Researcher: The target is a bacterial two-component transcriptional regulator of the winged helix family.

Target sequence: MVDAGDLVIDLGAATVTRAGERVHLTPREWGVLQMLVAHRGRLVTQRQLLQTVWGPAYTEETQYLRVYMGQLRRKLETDPAHPRHLITEAGRGYRFEVPAAGERPSEDR

Starting nanobody, numbered sequentially along its chain: QVQLQESGGGLVQAGGSLRLSCAASGNNFRIFTMGWYRQAPGKERELVAGIIGFGYIIYADSVKGRFTISRDNAKNTVYLQMNSLKPEDTAVYYCAVLAFGRGPDDDGYIYWGQGTQVTVSS

A model of the two together, with the target as the first chain:
Amino acid sequence: MVDAGDLVIDLGAATVTRAGERVHLTPREWGVLQMLVAHRGRLVTQRQLLQTVWGPAYTEETQYLRVYMGQLRRKLETDPAHPRHLITEAGRGYRFEVPAAGERPSEDR
Amino acid sequence: QVQLQESGGGLVQAGGSLRLSCAASGNNFRIFTMGWYRQAPGKERELVAGIIGFGYIIYADSVKGRFTISRDNAKNTVYLQMNSLKPEDTAVYYCAVLAFGRGPDDDGYIYWGQGTQVTVSS
């Protein structure tokens, strides 16, 4: 179970709640989210996501990821235009963030 | 379409062991997640153990250290080794599989087994 404040993701139960309300995800949306949450705090590359969720033949079809990330943000983020959890690493992939107490990690460089 | 074949349930004394298996078969699918759920009378279905995507393994807190999940990708089969069984482990155990179709527009589907009874006597 991942508790990100107003967003609670239970990988085992295959459930997501936002502000205490159940959120419906399609199976493919769930697959993308599971992968990001399983690696939370770490980059998951576009290729890695495509090959795992869509299959080994899918290496460059990044439009599928953009569509599904948009769908997930609309369902899970308070402001989809300024995501706090579903972060794009431009040109590389995506990352799921779970802020610790105090919202985010120290800003070391 | 995915078909699930569960086996391995039964009656066992407390402290005993059982091994569940679930074989997934069918055409035109790619398996992403395999796992085990259980439902005791009067309770909600709960996760027992799961293997997600890259082999990321999760367990319910109540079974950690006693149950071990594994899978054989060549056979599309998931196993649950249940050791040190307790009466509170008594439930119907369901295999669950998240699988995707071959095309990019074919969304996935969650498949459930019919369930196998596990009964642990004191």

Modeller: The structures and binding outcomes here all come from prediction rather than measurement.

Researcher: What does Asn28Asp/Arg30Tyr/Arg102Ile/Ile110Thr do for the nanobody?

Modeller: It ranks higher and becomes the parent. In CDR1, Arg30 lies near the target's Arg28, so tyrosine may relieve charge repulsion while hydrogen bonding to the target backbone at Gln51 and Thr52. In CDR3, position 102 loses its backbone bond to target Tyr58. Binder positions 28 and 110 make no lasting contact either way, and this variant alone cannot apportion the credit.

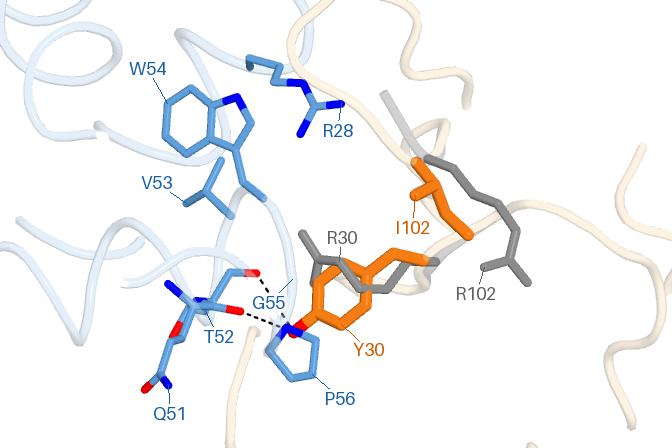
Arg30Tyr and Arg102Ile, with old side chains in gray, new ones in orange, and target residues including Arg28, Gln51 and Thr52 in blue. Each close-up shows one of several predicted models, with close polar atoms joined by dashes; only those that persist from model to model count as bonds in the text.

Researcher: How about Phe32Trp/Gly103Ala?

Modeller: That pair is predicted to diminish binding sharply. In the parent, Phe32 nestles against target Gly31, Met35, Thr52 and Val53, while the Gly103 backbone bonds to target Arg28 and Tyr58. The variant cannot be placed reliably on the target. Added bulk at either position could be responsible.

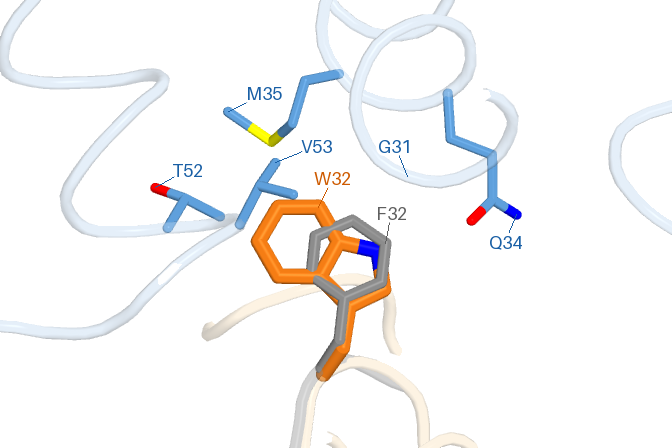
Phe32Trp overlaid on the parent's pose, beside target Gly31, Met35, Thr52 and Val53.

Researcher: And Phe54Asp, in CDR2?

Modeller: This is predicted to boost binding, and it is carried forward. Phenylalanine rests against target Thr52, whereas aspartate touches target Met35 and hydrogen bonds to His39 and Gln48. Those polar side chains appear to suit a compact hydrogen bond acceptor better than a nonpolar ring.

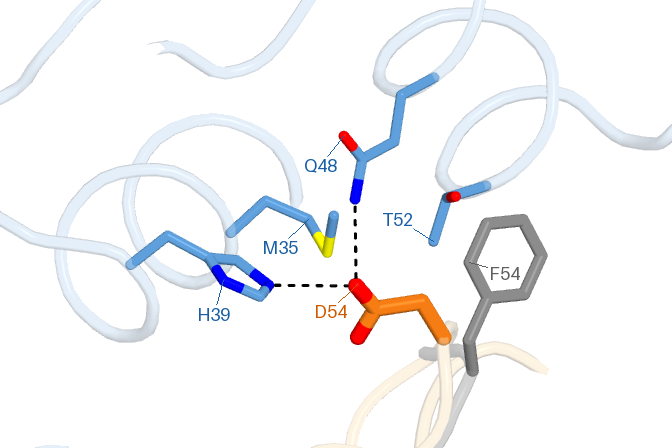
Phe54Asp with target Met35, His39, Gln48 and Thr52.

Researcher: What happens with Tyr30His?

Modeller: The variant ranks higher, making it the new parent. Histidine keeps the bond to the target's Thr52 backbone and still lies against Thr52, Trp54 and Gly55, but gives up target Gln51, Val53 and Pro56. The smaller footprint does not itself explain the gain.

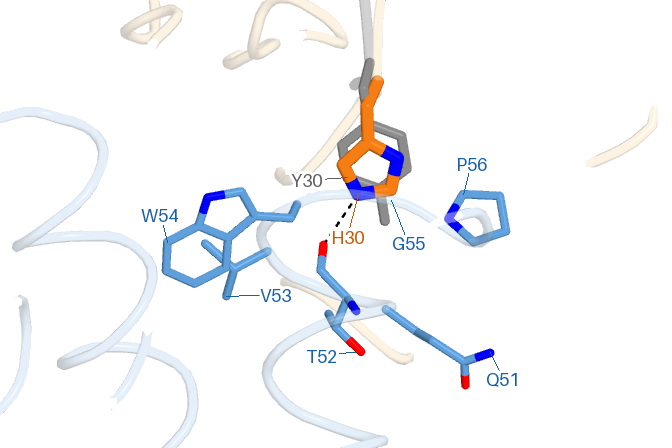
Tyr30His beside the target stretch from Gln51 to Pro56.

Researcher: Suppose the change is His30Ser/Asp54Tyr.

Modeller: It ranks far lower, with no dependable bound arrangement. Serine removes the ring that meets target Trp54 and Gly55, and tyrosine replaces the carboxylate that bonds to target His39 and Gln48. Either loss might matter, but their effects cannot be separated here.

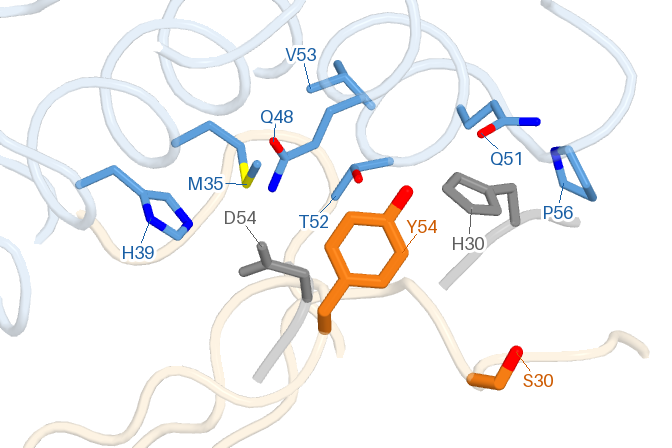
His30Ser/Asp54Tyr superimposed on the parent's pose, with target residues including His39, Gln48 and Thr52.

Researcher: What about Pro104Trp in CDR3?

Modeller: Predicted binding is essentially unchanged, so proline stays. Tryptophan preserves proline's contacts with target Trp54, Tyr58 and Tyr64, reaches Tyr68 and adds a backbone bond to Tyr58. This aromatic patch seems to have room for a large ring without rewarding it.

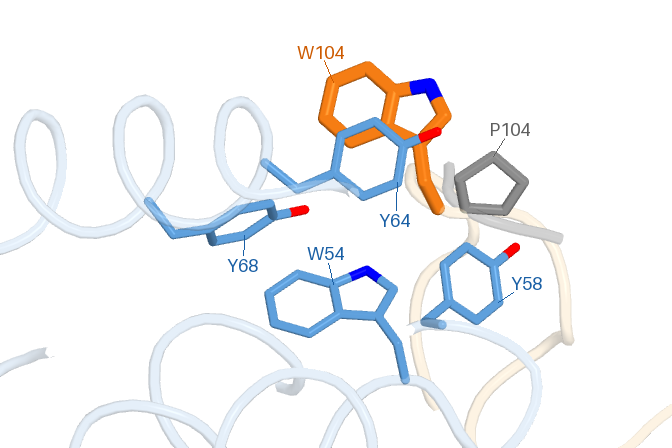
Pro104Trp among target Trp54, Tyr58, Tyr64 and Tyr68.

Researcher: How does Asp107Gln fare?

Modeller: It ranks lower than the parent. Aspartate sits against target Pro27 and hydrogen bonds to the backbone of Arg28, while glutamine only grazes them. A neutral amide may be a poorer partner for that backbone, especially beside a positively charged arginine.

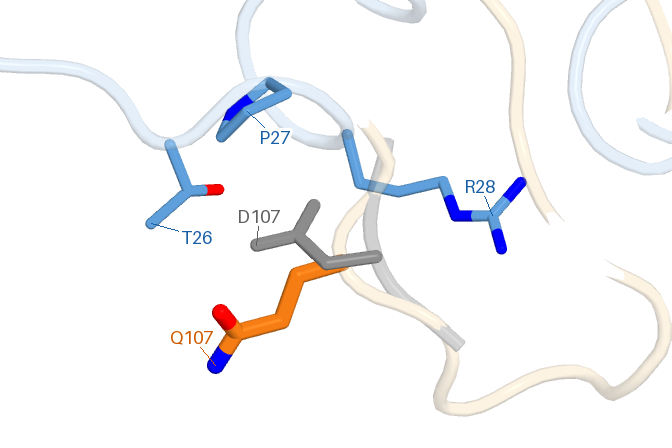
Asp107Gln with target Thr26, Pro27 and Arg28.

Researcher: And Asp107Glu?

Modeller: That one ranks about level, and the parent keeps aspartate. Glutamate reproduces both the contact with target Pro27 and the bond to the Arg28 backbone. Since glutamate and glutamine are similar in size, the comparison suggests that negative charge matters more here than length.

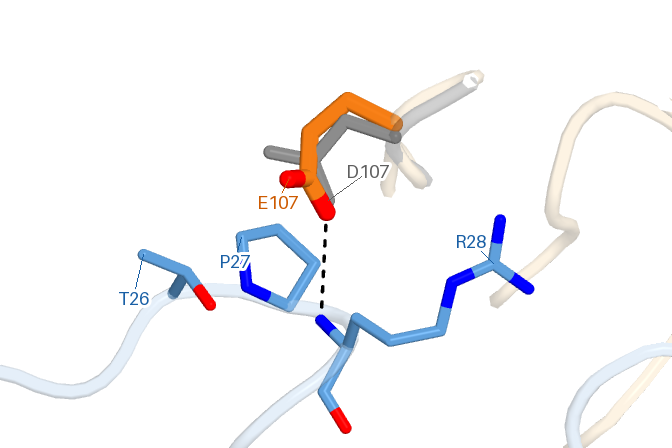
Asp107Glu next to target Thr26, Pro27 and Arg28.

Researcher: What comes of Phe32Leu/Phe100Tyr?

Modeller: Together they are predicted to diminish binding. Leu32 retains most of phenylalanine's neighbours but loses target Gln34. Tyr100 stays against target Pro27, Arg28 and Val53 and adds a bond to the Pro27 backbone. Elsewhere, new hydrogen bonds form as binder Asp54 slips off target Met35. The added bonds may not make up for a poorer fit, though neither change can be blamed alone.

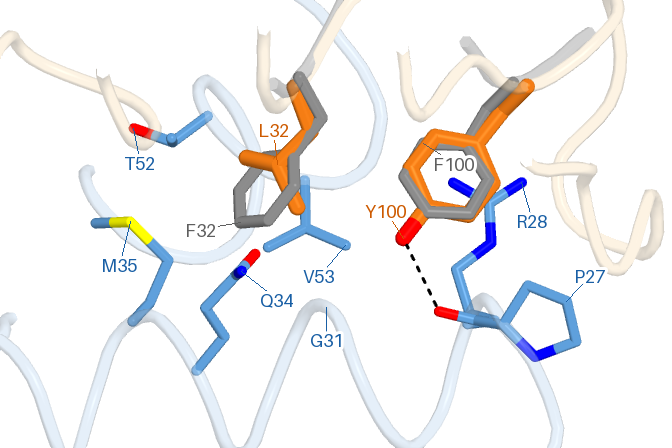
Phe32Leu/Phe100Tyr with target residues including Pro27, Arg28, Gln34 and Val53.

Researcher: Where does Ile102Trp land?

Modeller: It ranks lower. In the current parent, the Ile102 backbone bonds to target Tyr58, which tryptophan hardly reaches, and binder Phe100 also loses touch with target Val53. The bulky ring may shift CDR3 without finding a surface of its own.

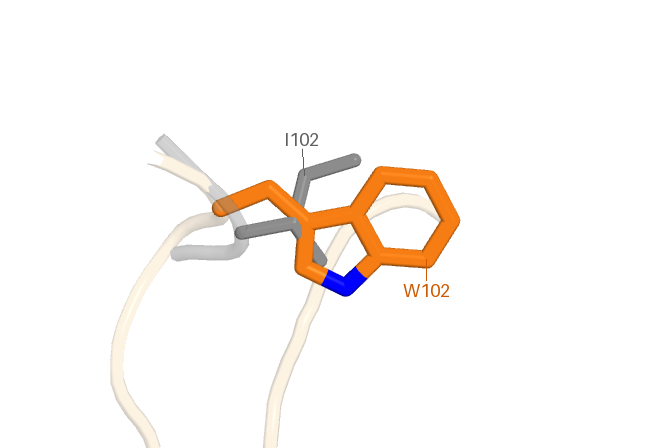
Ile102Trp, with no target residue near enough to show.

Researcher: What about the reversal Thr110Ile?

Modeller: Restoring isoleucine is predicted to diminish binding, so threonine remains. Neither residue has a persistent contact with the target, which leaves the result unexplained at the interface. An indirect effect on the shape of CDR3 is possible.

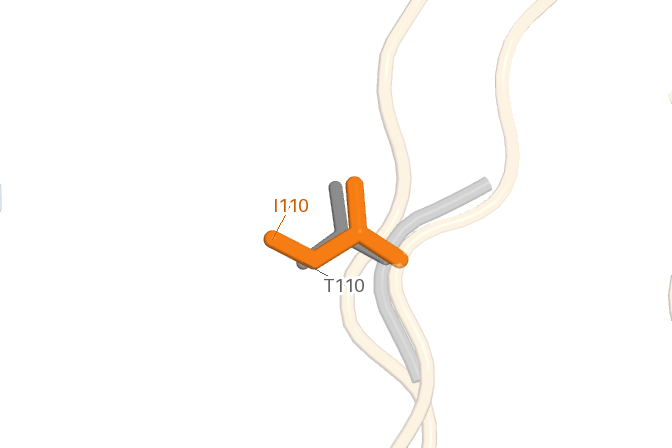
Thr110Ile, with no target residue within drawing distance.

Researcher: And Phe100Trp?

Modeller: This variant ranks much lower. Tryptophan meets the same target residues, Pro27, Arg28 and Val53, and even bonds to the Val53 backbone. However, binder His30 stops packing against target Thr52, and binder Phe32 loses target Met35. The larger ring may disturb how the neighbouring CDR1 sits.

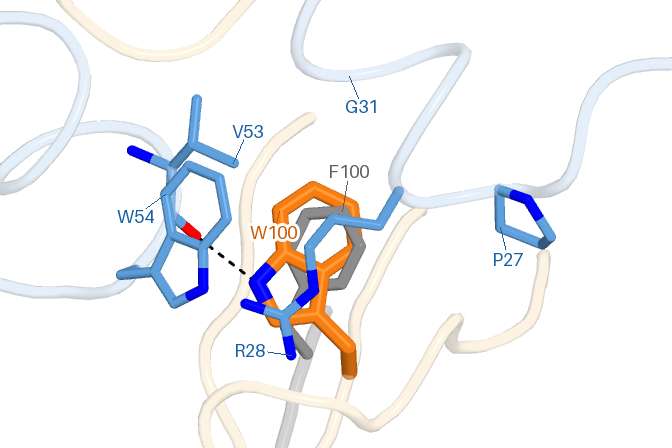
Phe100Trp with target Pro27, Arg28, Gly31, Val53 and Trp54.

Researcher: What is the effect of Asp54Ser/Ile102Val?

Modeller: The combination is predicted to diminish binding. Ser54 still touches target Met35 and bonds to His39, but lacks aspartate's bond to target Gln48. Val102 merely brushes target Tyr58, where isoleucine makes a backbone bond. Either missing bond could contribute.

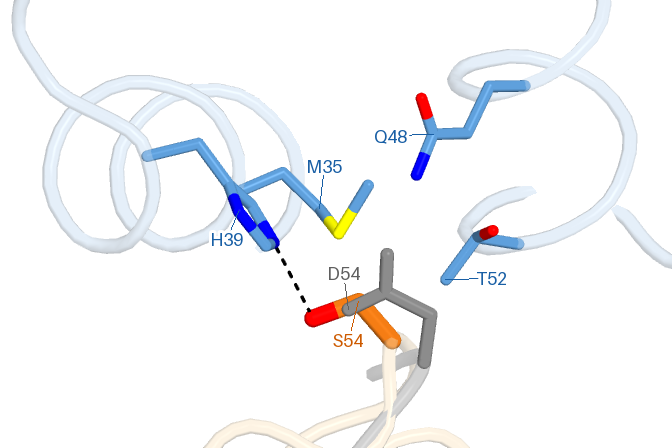
Asp54Ser beside target Met35, His39, Gln48 and Thr52.

Researcher: How does Asp54Phe do on its own?

Modeller: It ranks far lower. The restored ring leans on target Gln48 and Thr52 but cannot supply aspartate's hydrogen bonds to target His39 and Gln48. The exchange favors aspartate in both directions, supporting the inference that this site prefers polar pairing to nonpolar bulk.

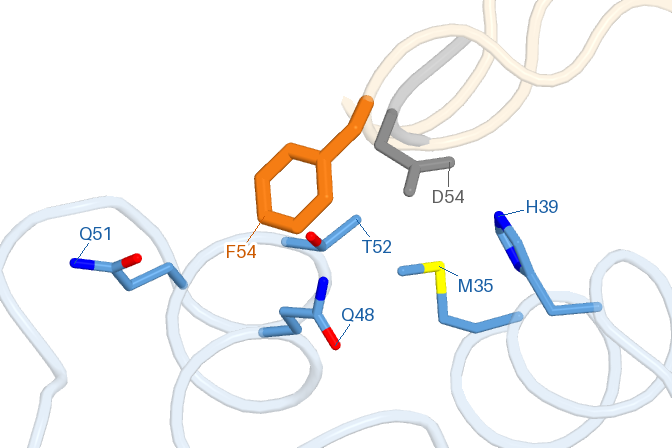
Asp54Phe among target Met35, His39, Gln48, Gln51 and Thr52.

Researcher: What about Tyr56Ser/Ile58Met, also in CDR2?

Modeller: These changes are predicted to boost binding, and both enter the parent. Position 56 trades a contact with target Ala38 for a hydrogen bond to His39, which binder Asp54 also engages. Met58 lies against target Leu11 as isoleucine does, while binder Phe32 loses target Met35. The new bond is a plausible cause, but methionine's flexible fit could also help.

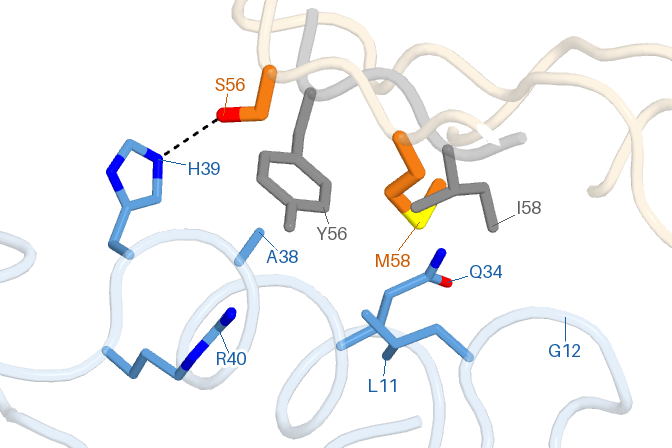
Tyr56Ser/Ile58Met with target residues including Leu11, Ala38 and His39.

Researcher: What does Gly108Glu do?

Modeller: It is predicted to diminish binding greatly. Glycine only skims target Pro27, and with glutamate no trustworthy placement emerges. CDR3 may lack room for a side chain here, need glycine's backbone freedom, or resist another negative charge beside its run of aspartates.

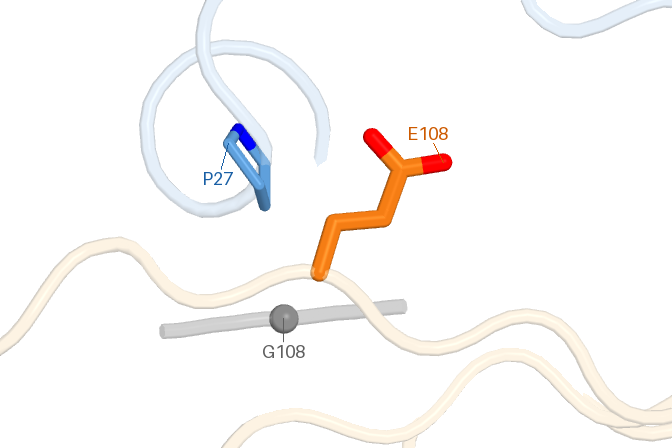
Gly108Glu near target Pro27.

Researcher: And Phe32Ser?

Modeller: Serine ranks much lower than phenylalanine. The ring's packing against target Gly31, Gln34, Thr52 and Val53 gives way to a hydrogen bond with the Thr52 backbone. Binder Thr33 and Asp107 gain contacts, but Asp54 loses its bond to target Gln48. A small polar side chain probably leaves the space between the target's helices unfilled.

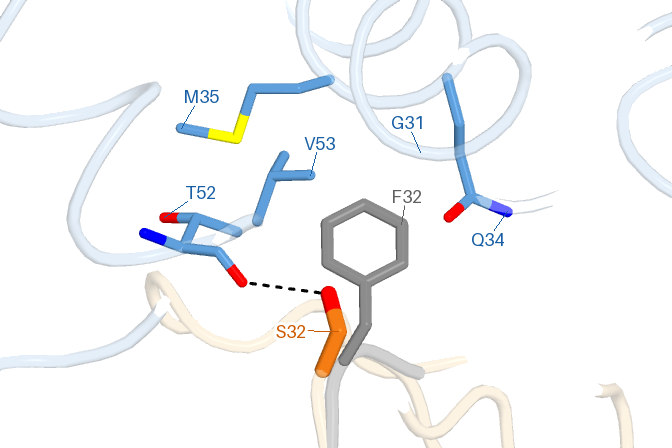
Phe32Ser with target Gly31, Gln34, Met35, Thr52 and Val53.

Researcher: Which design is best overall?

Modeller: The parent carrying Asn28Asp/Arg30His/Phe54Asp/Tyr56Ser/Ile58Met/Arg102Ile/Ile110Thr. It ranks far higher than the starting nanobody, and its interface is predicted with confidence.

Its sequence: QVQLQESGGGLVQAGGSLRLSCAASGNDFHIFTMGWYRQAPGKERELVAGIIGDGSIMYADSVKGRFTISRDNAKNTVYLQMNSLKPEDTAVYYCAVLAFGIGPDDDGYTYWGQGTQVTVSS

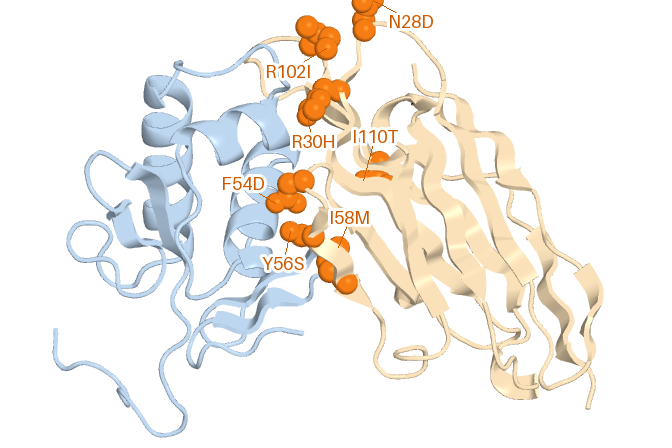
The whole final complex, with the target in pale blue, the binder in pale orange and side chains that differ from the start as orange spheres.

Researcher: So what does this target want from a binder?

Modeller: The predictions favor phenylalanine at binder positions 32 and 100, both meeting target Val53, with His30 lying along target Thr52, Trp54 and Gly55. In CDR2 they favor small polar side chains: Asp54 facing target His39 and Gln48, and Ser56 facing His39, although serine's benefit is seen only together with Met58 against target Leu11. In CDR3 they prefer an acidic residue at 107, glycine at 108 and threonine at 110, even though none shows a steady contact in the final model. Binder Tyr37, Leu47 and Ile52 also touch the target, but no variant probes them.

The changes to avoid are serine at 32, phenylalanine at 54, tryptophan at 100 or 102, glutamine at 107, glutamate at 108 and isoleucine at 110. Extra contacts alone do not ensure better predicted binding, which seems to depend more on matching each side chain's size and polarity to its patch of the target.